Scientist: A methionine lies amid the helical surface this nanobody faces on its target, a four helix bundle protein from Gemmatimonas.

The target is: MAEIVWRETMSCAPGLSMHTVRQIRTSSESVGANIAEGNRRTPKEFRRYLNIALGSANETDSHLVTLMNRGLIDLRIALQVRDDLATLKRMIIALQKTLL

The starting nanobody is: QVQLVESGGGLVQAGGTLKLSCAASGSISGIYLMAWYRQAPGKQRELVASIGIFGSTNYADSVKGRFTISKDNAENTLYLRMNSLKPEDTAVYYCKANAVYGDDEVDYWGQGTQVTVSS

In silico complex, binder last:
């Protein structure tokens, strides 16, 4: 997911806000980083890292909506990434229920 | 919409080794947890081992150190390597997948494979 975000934001026109680009790249990478870090921890700590990952996924989705509204990202790609994020969030929530 | 097919069961002597496989097909993108369960005659089905979509594993105390769960994501195949088998490991072993599609959580089970450990 993070590589698709990087690739698609690299192809945007120079008028794209560098702040928004940095934010979406950071939040998308943070999803994976928190999952990887939490996976090394106890189940209770993993649940906490998964909550942080959920927050980063929500932030990434918000940035995608911003890019879509400004016409700065391919709509088909953005909608696919948003669908993938929604699926990931639901899987994280379901997995958290197994971690007491 | 997920099909699970177990294989690799059989008869083995105590102290022996078996490797179970579970091939997953269909709408597998929603699977967030896969597991092996077993059911001995006259007993309730019990969790043996599980593996999450991010690789975290969990084992029943009775099999820790003897069994290893793993998954081949390229082949969508779940494995259970069983070492140092004991007669009390005799059971039907079932593959389970927990999945989420939209707001729906769905569990899938395989048909089971018999493991018999003779003394």
């Amino acid at each position: 997911m993070a590589e698709i975000v990087w690739r698609e934001t690299m192809s945007c026109a120079p008028g794209l806000s560098m702040h928004t680009v940095r934010q979406i790249r950071t939040s998308s990478e943070s999803v994976g980083a928190n999952i990887a870090e939490g996976n090394r921890r106890t189940p209770k700590e993993f649940r906490r890292y998964l909550n942080i990952a959920l927050g980063s996924a929500n932030e990434t989705d918000s940035h995608l909506v911003t890019l879509m509204n400004r016409g700065l990202i391919d709509l088909r790609i953005a909608l696919q990434v948003r669908d993938d994020l929604a699926t990931l969030k639901r899987m994280i929530i379901a997995l958290q229920k197994t971690l007491l | 919409q997920v099909q699970l097919v177990e294989s690799g069961g059989g008869l083995v002597q105590a102290g022996g080794t078996l490797k179970l496989s579970c091939a997953a097909s269909g709408s597998i993108s929603g699977i967030y947890l896969m597991a092996w369960y077993r059911q001995a005659p006259g007993k309730q089905r019990e969790l043996v081992a599980s593996i999450g979509i991010f690789g975290s594993t969990n084992y029943a105390d009775s099999v820790k150190g003897r069994f290893t769960i793993s998954k081949d994501n390229a082949e969508n195949t779940l494995y259970l390597r069983m070492n140092s088998l004991k007669p009390e490991d005799t059971a039907v072993y079932y593959c389970k997948a927990n999945a989420v599609y939209g707001d729906d959580e769905v569990d899938y089970w395989g048909q089971g494979t018999q493991v018999t450990v003779s003394s």

What surrounds that methionine?

Colleague: All structures and outcomes here are a model's predictions, plausible but unverified by measurement. Numbering sequentially along each chain, it is the target's M91, flanked by the binder's Y32 in CDR1, I53 in CDR2 and V100 in CDR3. The binder's F54 lies against target I35, L88, I92 and L95, while its D103 and E105 form salt bridges with target R90 and K97, respectively.

Scientist: What happens with the binder swaps I31R+L33F+S56A+D103Y?

Colleague: Predicted affinity is much lower. The variant has no reliable placement, so its new contacts are unknown. Originally, binder L33 touches target T98 and binder S56 meets target F46. Removing the charge that pairs with target R90 may contribute, but four simultaneous swaps obscure the cause.

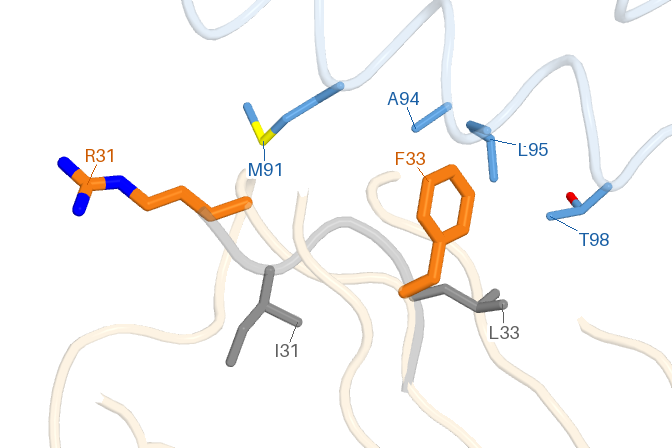
L33F and I31R on the earlier pose near target M91, A94, L95 and T98, with old side chains gray, new ones orange and target residues blue. Here and below, any dashes link polar atoms that lie close in one sampled model; only those that persist from model to model count as bonds in the text.

Scientist: And I31M+Y32F+D103E+E105L?

Colleague: It scores far below the start, again without a dependable pose. Binder Y32, which covers target M91, A94 and L95, loses its hydroxyl. One salt-bridging side chain lengthens and the other turns neutral, so several contacts could be disturbed together.

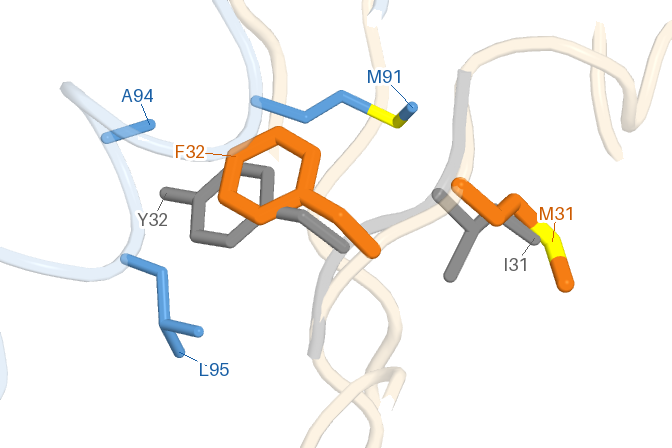
Y32F and I31M on the earlier pose, beside target M91, A94 and L95.

Scientist: How does Y32F+S56I fare?

Colleague: It ranks lower, with its docking uncertain. Phenylalanine keeps the ring that lies over target M91, and isoleucine replaces a small polar group beside target F46. The missing hydroxyl or the added bulk could be responsible.

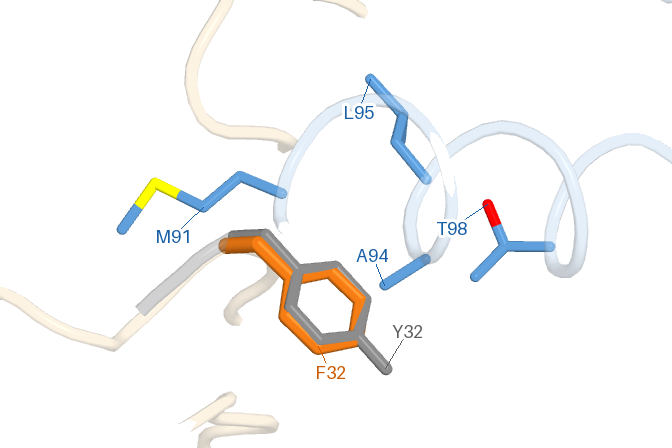
Y32F with target M91, A94, L95 and T98.

Scientist: What about Y32I+F54Y+G55N+G102N?

Colleague: That is computed to be strongly unfavorable, and no clear pose emerges. Both aromatic contacts change, and two binder glycines go: G55, which grazes target N39, and G102, whose backbone hydrogen-bonds to target R90. Glycine permits unusual backbone angles, so the loops may be strained.

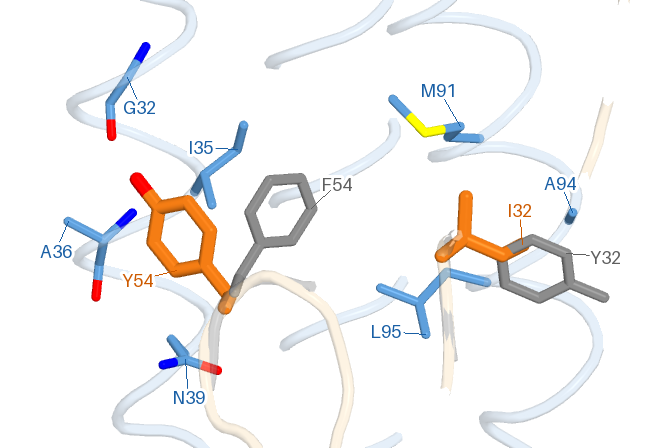
F54Y and Y32I on the earlier pose, among target G32, I35, A36, N39, M91, A94 and L95.

Scientist: And G52I+F54Y?

Colleague: Predicted affinity is lower, and the placement is unresolved. Binder G52 has no lasting target contact, while F54 sits among hydrophobic side chains, its backbone hydrogen-bonded to target N39. That arrangement may not accommodate an extra hydroxyl or a bulkier neighbor.

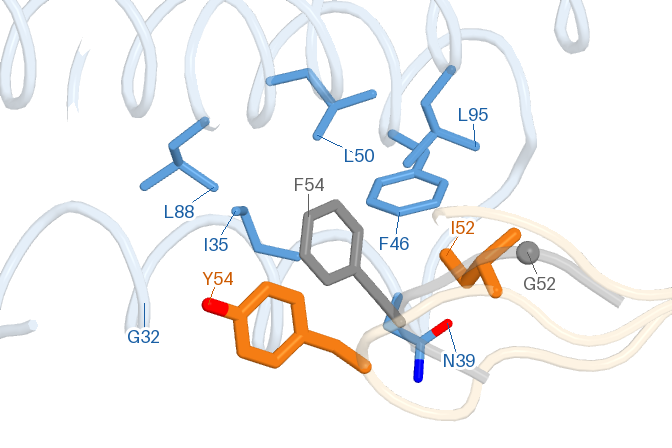
F54Y and G52I with target G32, I35, N39, F46, L50, L88 and L95.

Scientist: What does F54Y+N98R do?

Colleague: The modelled interface deteriorates sharply, leaving no trustworthy pose. Binder N98 has no regular target contact to lose. Arginine might disturb CDR3, or the tyrosine might fit poorly around target L88 and I92.

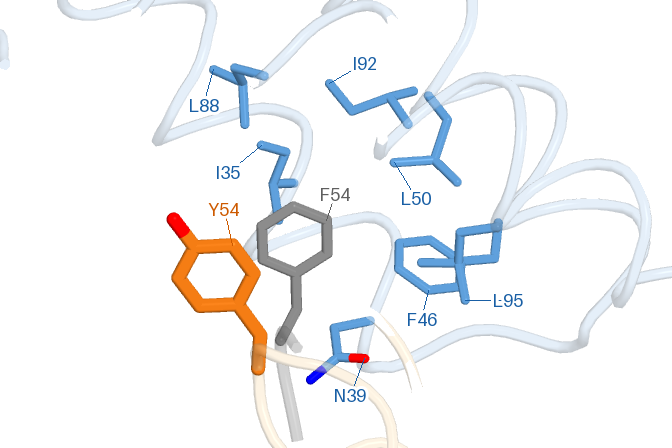
F54Y on the earlier pose, near target I35, N39, F46, L88, I92 and L95.

Scientist: How about G30D+Y32F+S56L+E105P?

Colleague: It ranks far lower and cannot be placed with confidence, so the start remains the best design so far. Binder G30 only brushes target M91. Proline removes the charge facing target K97 and restricts the CDR3 backbone, one possible cost among several.

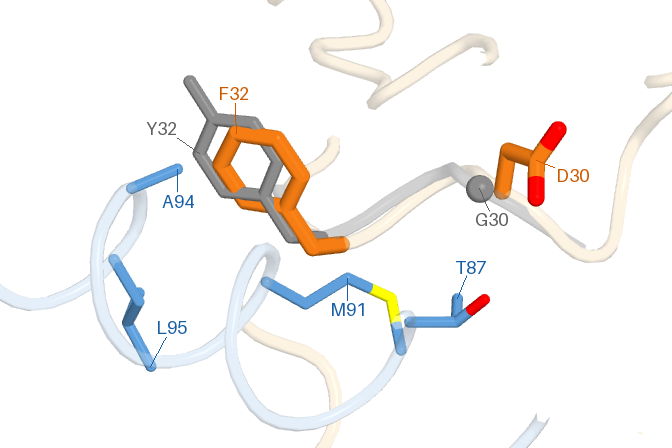
Y32F and G30D on the earlier pose, beside target T87, M91, A94 and L95.

Scientist: And G30D+G52I+F54Y+S56I?

Colleague: Predicted affinity is much higher, making this the best design so far, with all four swaps carried forward. The pose shifts. Binder I52 now reaches target L95. Y54 retains target I35 and L88 but trades I92, L95 and the N39 hydrogen bond for V31 and G32. Binder position 56 leaves target F46 for I35, A36 and N39, while D30 still just brushes target M91. Among unchanged binder residues, I53 gains target I35, N58 hydrogen-bonds to target N39, and E105 gains target A94.

Each swap also appears in a lower-ranking variant, so they seem to work in combination, probably by spreading CDR2's hydrophobic side chains over more helical surface.

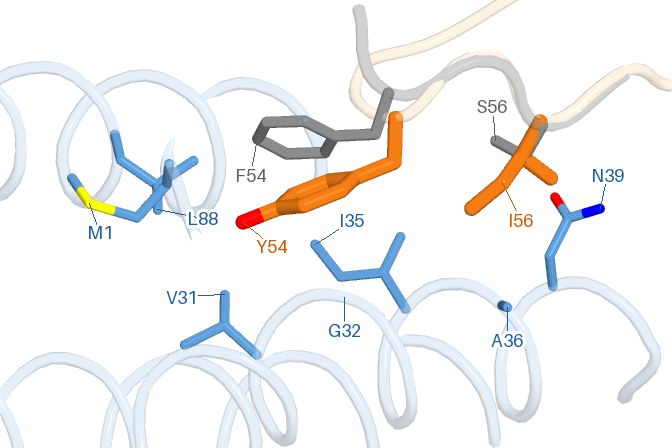
F54Y and S56I, with the old binder laid onto the new pose, near target V31, G32, I35, A36, N39 and L88.

Scientist: From there, what does Y54F+A99S do?

Colleague: It scores below the best design so far. Binder F54 touches the same target residues as the tyrosine, V31, G32, I35 and L88, and binder position 99 makes no consistent contact either way. The contacts don't explain the drop.

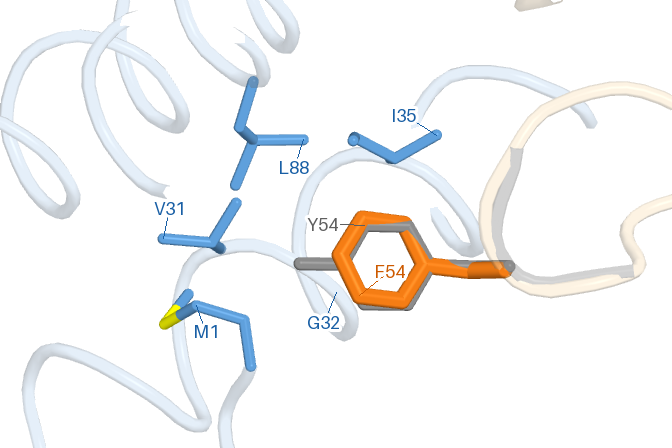
Y54F with target M1, V31, G32, I35 and L88.

Scientist: What about L33Y+I53F+I56W+G102Q?

Colleague: It is computed to be highly unfavorable, with no convincing pose. Binder L33 and G102 make only glancing contacts, but I53 rests against target I35 and M91, and I56 against target I35, A36 and N39. Large rings may crowd places that isoleucine fits.

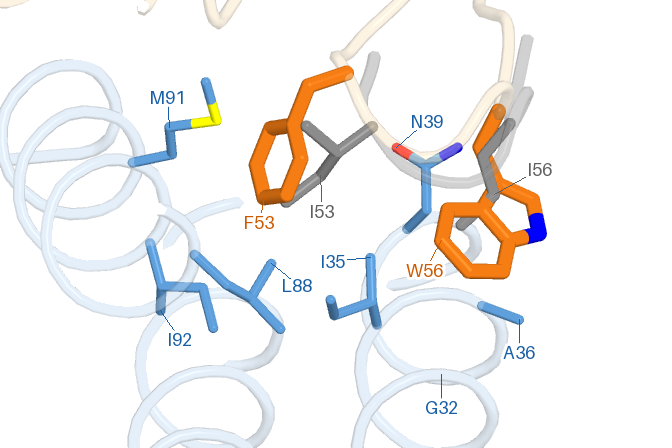
I56W and I53F among target G32, I35, A36, N39, L88, M91 and I92.

Scientist: And Y32L+I52Y+Y54M+I56W?

Colleague: The modelled interface deteriorates badly, and the orientation becomes uncertain. The binder loses its rings over target M91 and V31 and gains rings where isoleucines meet target L95 and A36. The side chains remain largely hydrophobic, which suggests that shape matters too.

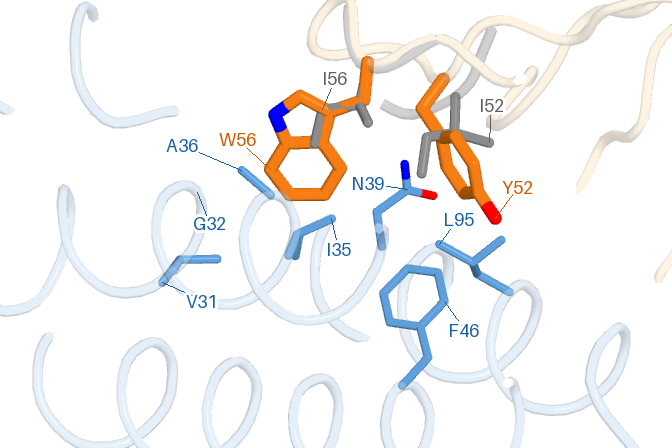
I56W and I52Y on the earlier pose, near target V31, G32, I35, A36, N39, F46 and L95.

Scientist: How does I52F+I53M+I56S+E105P compare?

Colleague: It ranks much lower and finds no settled pose. All three CDR2 isoleucines, which together cover target I35, A36, M91 and L95, are replaced, and the salt bridge to target K97 is no longer possible. No single swap can be blamed.

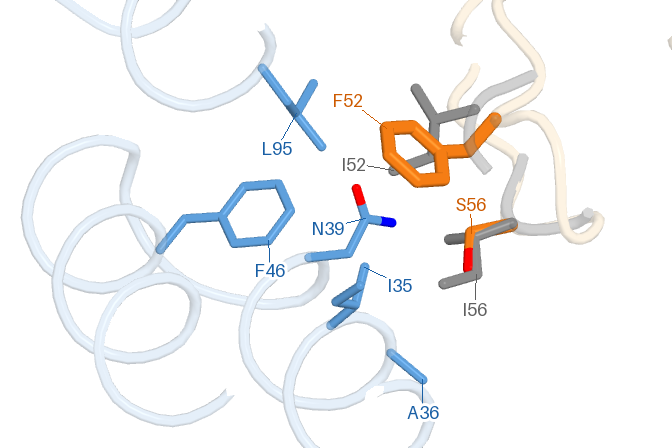
I56S and I52F on the earlier pose, beside target I35, A36, N39, F46 and L95.

Scientist: And I52G+Y54F?

Colleague: Predicted affinity is far lower, with the placement in doubt. Glycine removes the side chain that touches target L95. The loss exceeds that of Y54F+A99S, suggesting that binder I52 supports this pose, although it isn't changed alone.

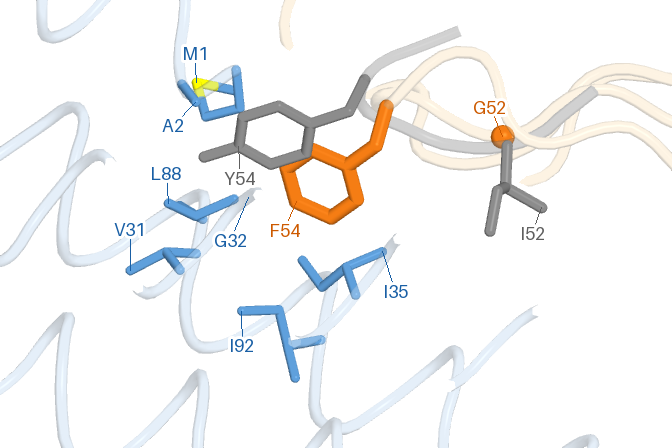
Y54F and I52G with target V31, G32, I35, L88 and I92.

Scientist: What does Y101D+E105I do?

Colleague: The modelled interface improves, and both swaps join the best design so far. Binder position 101 has no stable target contact before or after. I105 gives up the salt bridge but stays against target A94 and K97, plausibly suiting alanine's methyl and lysine's hydrocarbon stem. Elsewhere, binder Y32 gains a hydrogen bond to target T98, L33 reaches target L99, and I53 adds target L95. The credit can't be divided between the swaps.

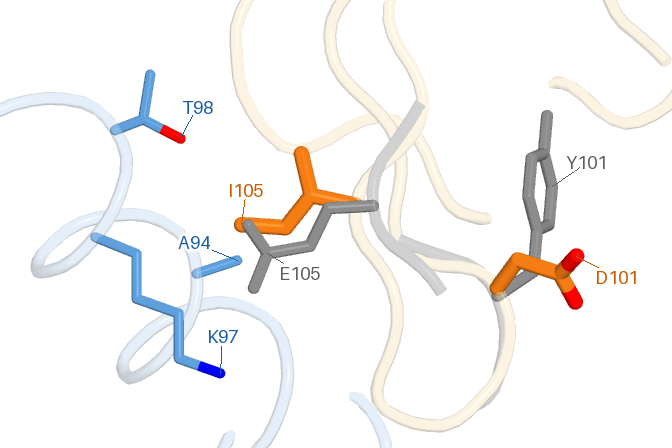
E105I and Y101D with target A94, K97 and T98.

Scientist: How about Y32S+N98S?

Colleague: It scores far below that design, and its pose is unreliable. Serine keeps a hydroxyl but lacks the ring covering target M91, A94 and L95, and is probably too short to reach target T98. Binder N98 only skims that threonine, so the tyrosine seems the likelier loss.

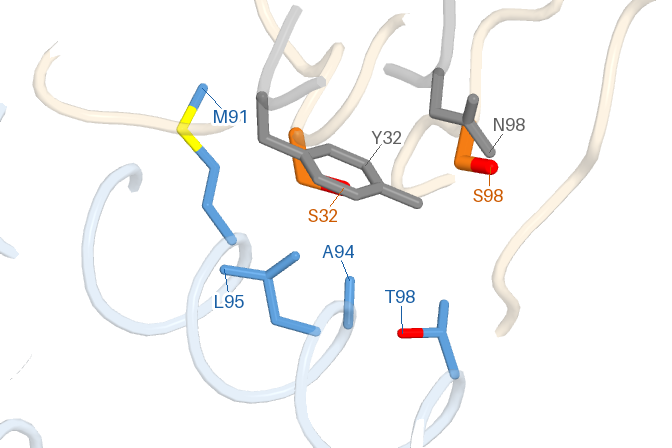
Y32S and N98S near target M91, A94, L95 and T98.

Scientist: And S29G+L33F+N58P+D103E?

Colleague: It is computed to be very unfavorable, with no firm placement. Binder S29 and D103 are peripheral here, but L33 contacts target L99 and N58 hydrogen-bonds to target N39. Proline cannot supply that side-chain bond, and phenylalanine may fit less well than leucine.

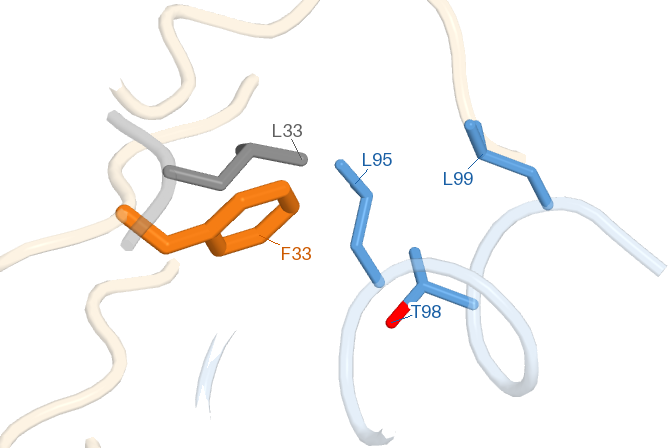
L33F with target L95, T98 and L99.

Scientist: Which design comes out best overall?

Colleague: The one carrying G30D+G52I+F54Y+S56I+Y101D+E105I. It ranks far higher than the start, and its interface is confidently predicted.

Its sequence is: QVQLVESGGGLVQAGGTLKLSCAASGSISDIYLMAWYRQAPGKQRELVASIIIYGITNYADSVKGRFTISKDNAENTLYLRMNSLKPEDTAVYYCKANAVDGDDIVDYWGQGTQVTVSS

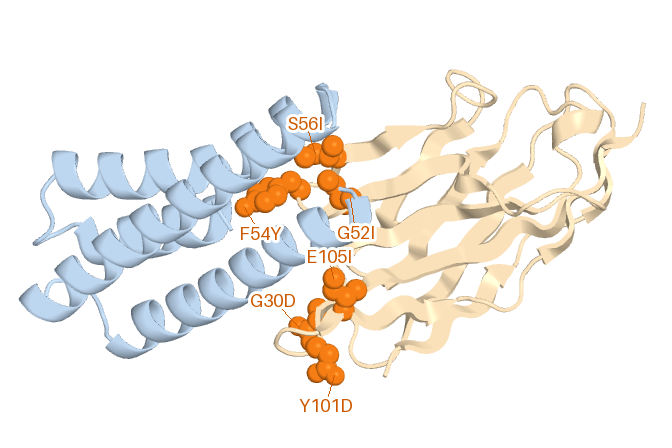
The whole final complex, with the target pale blue, the binder pale orange and side chains that differ from the start as orange spheres.

Scientist: So what does this target want from a binder?

Colleague: The predictions favor broad hydrophobic coverage with hydrogen bonds at the edges. In CDR2, that means isoleucines at 52, 53 and 56 against target I35, A36, M91 and L95, tyrosine at 54 over target V31, G32, I35 and L88, and N58 bonding to target N39. In CDR1, they favor Y32 spanning target M91, A94 and L95 while bonding to T98, with L33 beside target L99. In CDR3, V100 meets target R90 and M91, and I105 lies against target A94 and K97, where a salt bridge appears dispensable.

They disfavor variants that replace binder Y32, exchange the CDR2 isoleucines for rings or tiny residues, or put proline at binder position 58 or 105. These preferences all come from combined swaps, and a residue that fares poorly in one combination can be favored in another.